# Reading the interface between a minibinder and an Arf-GAP domain

How can a small protein cover greasy side chains while satisfying the charged and polar groups beside them? That is the problem at this site on the Arf-GAP domain of human Stromal membrane-associated protein 1, where tryptophan, isoleucine and leucine lie among arginines, aspartates and amides. All structures and binding outcomes here come from computation, not from experiment.

Target sequence: QLILSKLLREEDNKYCADCEAKGPRWASWNIGVFICIRCAGIHRNLGVHISRVKSVNLDQWTAEQIQCMQDMGNTKARLLYEANLPENFRRPQTDQAVEFFIRDKYEKKKYYDKNAIAI

Starting binder sequence: PSPRERRHAELRRRFPAVVAEIRRDIREAQRALRAGTLSRRERRGIRREIRYLHLDIREMTIYFMQAMAQ

Predicted structure:
Amino acid sequence: QLILSKLLREEDNKYCADCEAKGPRWASWNIGVFICIRCAGIHRNLGVHISRVKSVNLDQWTAEQIQCMQDMGNTKARLLYEANLPENFRRPQTDQAVEFFIRDKYEKKKYYDKNAIAI
Amino acid sequence: PSPRERRHAELRRRFPAVVAEIRRDIREAQRALRAGTLSRRERRGIRREIRYLHLDIREMTIYFMQAMAQ
Repeated sequence: QLILSKLLREEDNKYCADCEAKGPRWASWNIGVFICIRCAGIHRNLGVHISRVKSVNLDQWTAEQIQCMQDMGNTKARLLYEANLPENFRRPQTDQAVEFFIRDKYEKKKYYDKNAIAI
Repeated sequence: PSPRERRHAELRRRFPAVVAEIRRDIREAQRALRAGTLSRRERRGIRREIRYLHLDIREMTIYFMQAMAQ
């Protein structure tokens, strides 16, 4: 859809919200992030109560789902869900490390700060 | 046309375009591997990327087939 295509042109949305792989084609619409196929698979394993995955290009999107993506996006999601990353953090690269990171980030909300956007 | 027919027509337009885009990304990554300018770590990363691009095509193909059956 045209709105999702415009959102993907924003710089932070050009890279997976979790592993930073270029050109994400999937999304978690309830969280509001654009993600790559690897991370999409991991998000599915978290369960629909945590993450609801759709294909950006092939799935049908409701207005509400599109609005969730417009309201969040990868920039805001990083500020909220990665607010409290450790000082020596390195972005994970291997499948297992990425899976642990995604569970910590969204299932456990280990790095989350709901007030991170308020300045 | 019915909502079902409109959905099928849209999928028939979008699916080949998405696959073509992914195939271009695969070719670019394969060219980078052949260029011989990368470290071992960088090559491992590109091979992983290619694997996931192929998975992306496979997953979108499955979705397309399922959606067209409905």

The 70-residue binder meets the target with two helices. Each mutant is made from, and compared with, the working design, meaning the best so far. Replacements carry forward only where stated.

## Helix 2 and its neighbors, facing target R25, W26 and I37

What happens with R7->Q, Y52->F and M60->D together? On helix 1, binder R7 hydrogen-bonds to target Q60. On helix 2, Y52 touches target I37 and R38 and hydrogen-bonds to D95, while binder M60 rests against target R25, W26 and L58.

Result: Predicted binding is essentially unchanged. Binder Q7 and F52 lose those hydrogen bonds, though F52 adds target A21 and C36, and binder D60 keeps only target L58. New contacts, including some to target Q93, may offset the losses.

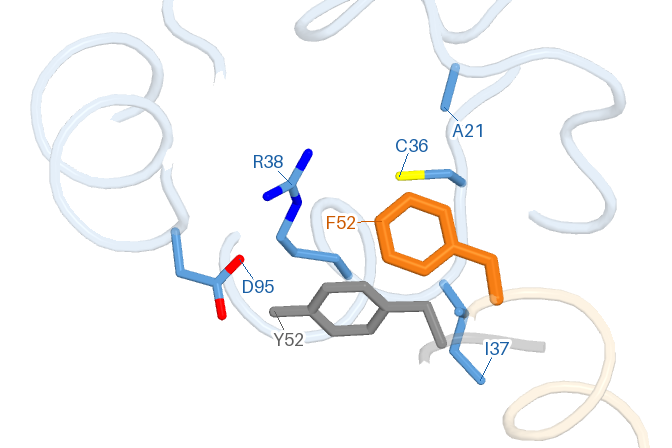
Binder Y52->F, with the old side chain gray, the new one orange, and target A21, C36, I37, R38 and D95 blue. Each close-up shows one of several predicted models, with close polar atoms joined by dashes; only those that persist from model to model count as bonds in the text.

Binder E21, on helix 1, forms a salt bridge with target R25, which binder M60 also touches. How does E21->Q with M60->Y fare?

Result: The modelled interaction gets weaker. Binder Y60 hydrogen-bonds to target N57 and the R25 backbone, but binder Q21 only grazes that arginine. Losing the salt bridge may outweigh what the ring adds, although neither replacement is tested alone.

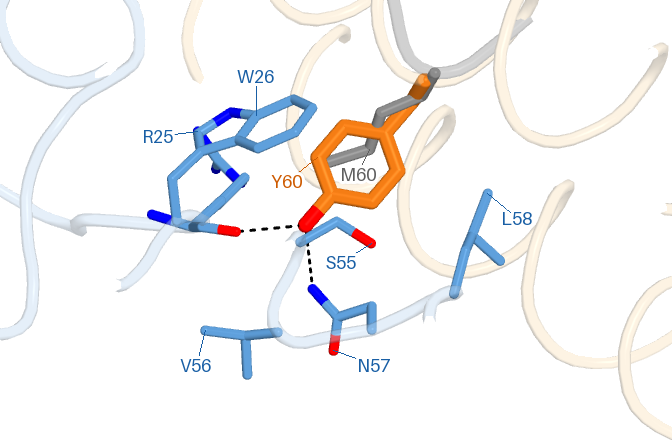
Binder M60->Y beside target R25, W26, S55, N57 and L58.

What does M60->K alone do, in the methionine's place against target R25, W26 and L58?

Result: It is predicted to impair binding severely. Binder K60 hydrogen-bonds to target N57, but binder E21 and D56 both lose their salt bridges to target R25. A positive charge so near the arginine probably disrupts its pairing with these acids.

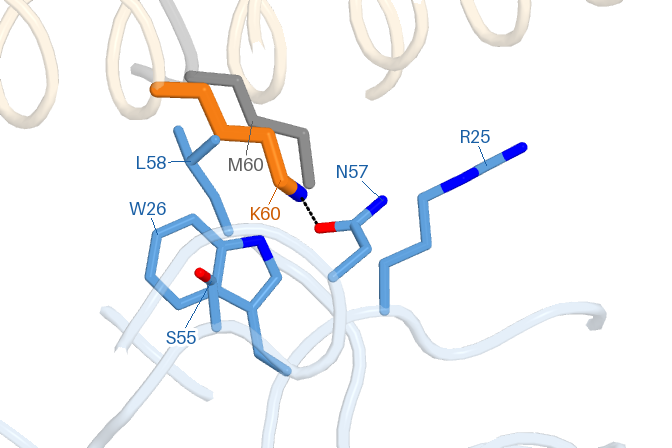
Binder M60->K with target R25, W26, N57 and L58.

Binder Y52 lies against target I37, R38 and D95, while its neighbor L53 hardly reaches target R25. What follows from Y52->E with L53->D?

Result: This mutant is expected to reduce affinity. Binder D53 gains a salt bridge to target R25 as binder E21 loses its own, and E52 touches only target I37. The likely cost is the ring's broad contact, with one ion pair merely traded for another.

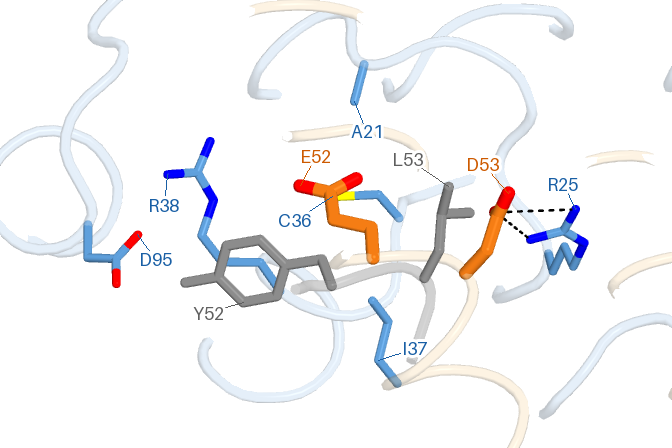
Binder Y52->E and L53->D near target R25, I37, R38 and D95.

Binder D56 pairs with target R25, hydrogen-bonds to W26 and touches I37. What if D56->V accompanies Y52->N, which replaces the ring lying on target I37 and R38?

Result: The pair is predicted to destabilize the complex greatly. The binder cannot be placed reliably, so its new contacts are unknown. Valine can form neither of the aspartate's polar links and asparagine covers less surface than tyrosine, so both may contribute.

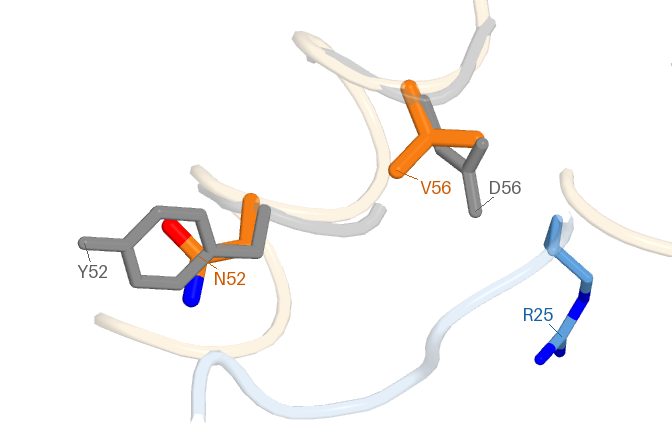
Binder D56->V and Y52->N with target R25, the old binder overlaid on the new pose.

How does the site respond to L11->W with D56->Y? Binder L11, on helix 1, touches target L58, and binder D56 links target R25 and W26.

Result: The modelled interaction gets much weaker, and the binding geometry is uncertain. Removal of the D56 carboxylate is shared with the previous mutant and is a plausible cause, though either large ring could also crowd the interface.

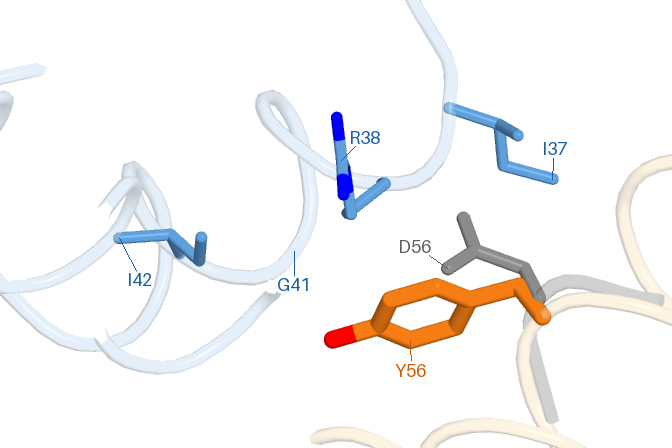
Binder D56->Y with target I37, R38, G41 and I42, the old binder superimposed on the new pose.

Binder I22, on helix 1, and M60 both lean on target R25. What is the effect of I22->W with M60->E?

Result: These replacements are predicted to diminish binding sharply, and no dependable arrangement emerges. Negative charge at binder position 60 is an incomplete explanation, since the first mutant tolerates aspartate there. Tryptophan may crowd the arginine, or the longer acid may fit poorly.

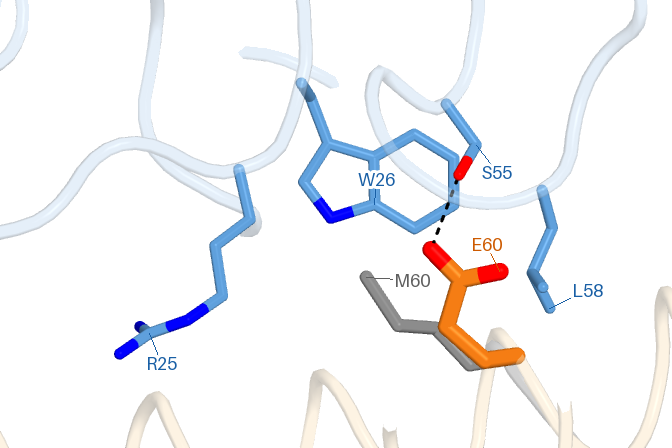
Binder M60->E beside target R25, W26, S55 and L58.

What about R48->S, Y52->K and M60->L, all on helix 2? Binder R48 sits near the similarly charged target R38, Y52 touches that same arginine, and M60 contacts target R25, W26 and L58.

Result: The combination is expected to reduce affinity greatly, with the binder's placement left in doubt. Serine removes one positive charge, but lysine may put another near target R38 while giving up the ring. Leucine's share cannot be separated.

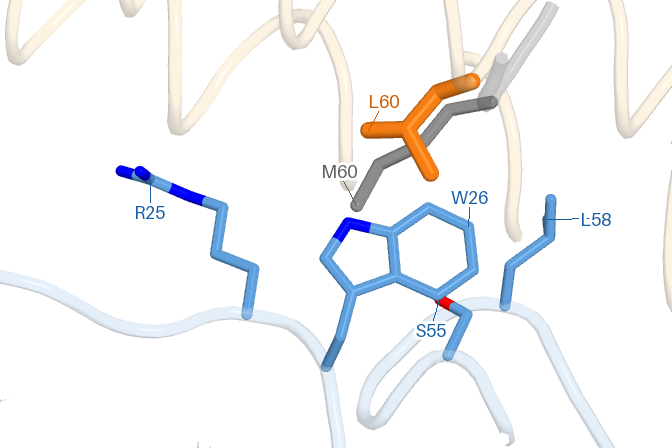
Binder M60->L with target R25, W26, S55 and L58.

## Helix 1 and the target loop at N57 and L58

Binder L11 touches target L58, and binder V18 rests against target N57. What comes of L11->V with V18->T?

Result: This mutant is predicted to improve binding slightly, and it becomes the working design. Binder T18 hydrogen-bonds to target N57, binder V11 only brushes target L58 and Q60, and binder Y63 gains contact with target S55. Threonine offers the amide a polar partner while keeping valine's shape, but the gain cannot be assigned to it.

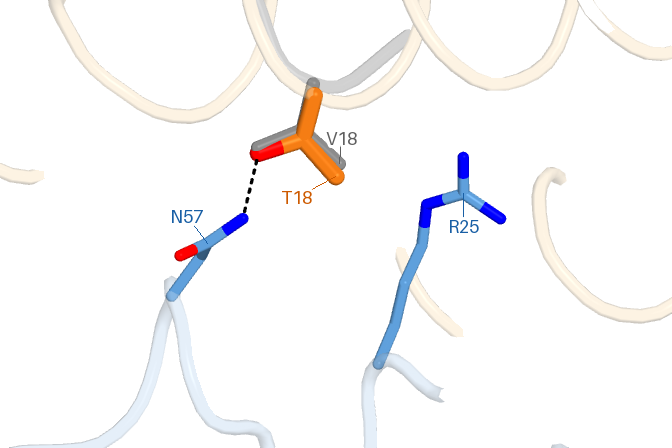
Binder V18->T near target R25 and N57.

## Along helix 2, from target I37 to D59

Binder Y52 covers target I37 and R38 and hydrogen-bonds to D95. How does Y52->W compare?

Result: Tryptophan is predicted to impair binding. It keeps the same partners, hydrogen bond included, while binder R48 loses a bond to the backbone of target Q93 and gains contact with T94. These contacts do not clearly explain the decline.

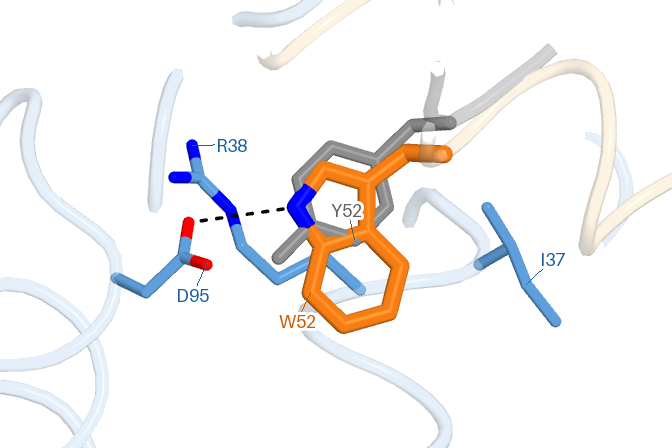
Binder Y52->W against target I37, R38 and D95.

What do E59->M, M60->H and A67->L do together? Binder E59 lies on target W26 and I37, binder M60 on target R25, W26 and L58, and binder A67 has no consistent partner.

Result: They are predicted to stabilize the complex, and all three join the working design. Binder M59 touches target I37, binder H60 keeps the methionine's partners and adds a hydrogen bond to target S55, and binder L67 reaches target L58. Removing a charge from a greasy patch, adding a polar link and extending nonpolar contact could each help.

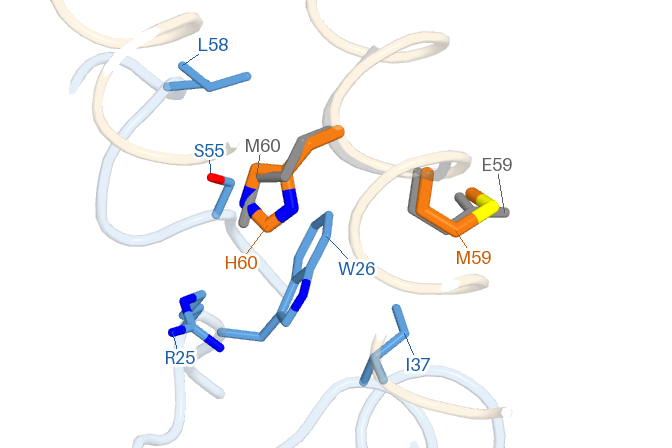
Binder M60->H and E59->M with target R25, W26, I37, S55 and L58.

Binder Y63 now lies against target W26, S55 and D59, while binder I22 still touches target R25. What happens with I22->W and Y63->I?

Result: The modelled interaction gets far weaker. Binder I63 touches only target L58, and binder W22 spreads over target R25 and N57. Binder E21 and D25 lose their salt bridges to that arginine, and T18 its hydrogen bond to the asparagine. Both mutants carrying W22 fare badly, which suggests that its bulk displaces polar partners, though neither isolates it.

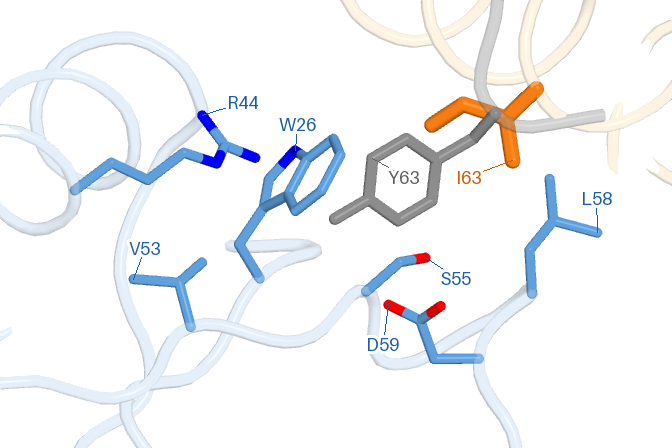
Binder Y63->I near target W26, S55, L58 and D59.

## The target stretch from S55 to Q60

Binder T18 hydrogen-bonds to target N57. What does the reversal T18->V do?

Result: Expected affinity stays about level, and the working design keeps T18. Valine rests against target N57 without the hydrogen bond, so that bond seems to add little here, perhaps because it only replaces bonds to water.

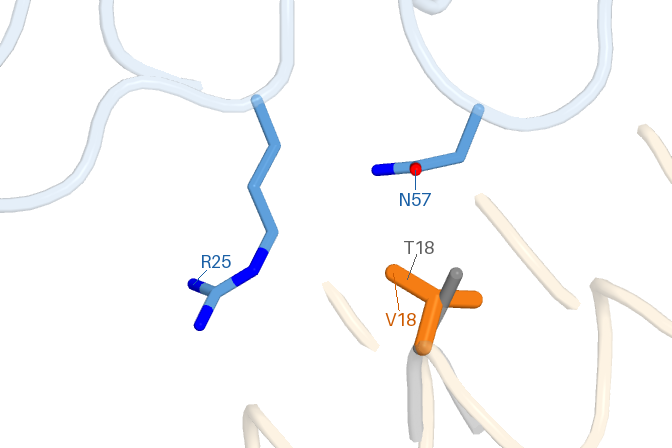
Binder T18->V beside target R25 and N57.

What if Y63->R alone replaces the helix 2 ring that touches target W26, S55 and D59?

Result: Arginine is predicted to boost binding and is carried forward. Binder R63 forms a salt bridge with target D59. Its long, positively charged side chain probably suits this loop aspartate better than a neutral ring does.

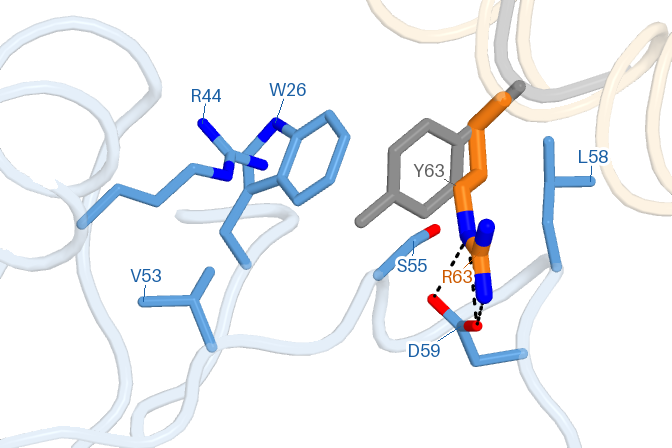
Binder Y63->R with target W26, S55, L58 and D59.

Binder R7 touches target Q60, while binder H60 contacts target R25, W26 and L58 and hydrogen-bonds to S55. How does R7->Q with H60->Y turn out?

Result: The modelled interaction is about as strong as before, and neither replacement is kept. Binder Q7 still touches target Q60, and binder Y60 hydrogen-bonds to the backbone of target R25, V56 and N57. Binder R14 loses its own backbone bond to target N57, which may offset the gain. The apparent tolerance of tyrosine hints that E21->Q is the costly half of the earlier pair, although the surroundings differ.

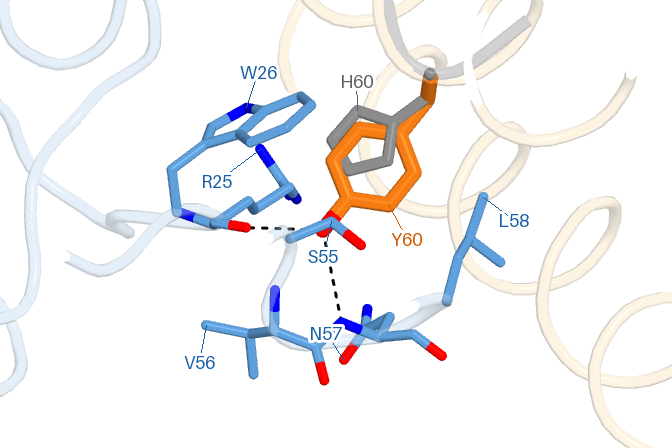
Binder H60->Y among target R25, W26, S55, V56, N57 and L58.

## The whole interface

The best design overall carries L11->V, V18->T, E59->M, M60->H, Y63->R and A67->L. Together they are expected to enhance affinity greatly over the start, and the interface is modelled with confidence.

Final binder sequence: PSPRERRHAEVRRRFPATVAEIRRDIREAQRALRAGTLSRRERRGIRREIRYLHLDIRMHTIRFMQLMAQ

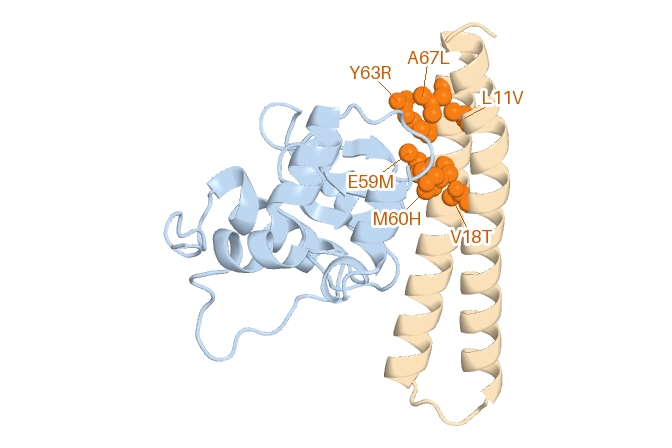
The final complex, with the target pale blue, the binder pale orange, and side chains that differ from the start as orange spheres.

The predictions favor a binder that surrounds target R25 with acids, at binder positions 21, 25 and 56, with D56 also bonding to target W26. They favor tyrosine at binder position 52, with phenylalanine a possible substitute, and nonpolar side chains at 55 and 59, all covering target I37. Binder F15 and L67 cover target L58, histidine at binder position 60 reaches target S55, and arginine at 63 pairs with target D59. Binder position 18 accepts threonine or valine.

The clearest things to avoid in the binder are lysine at 60 and tryptophan at 52, each tested alone. On the less direct evidence of combined replacements, the predictions also disfavor tryptophan at 22, a nonaromatic residue at 52, and loss of the acid at 21 or 56.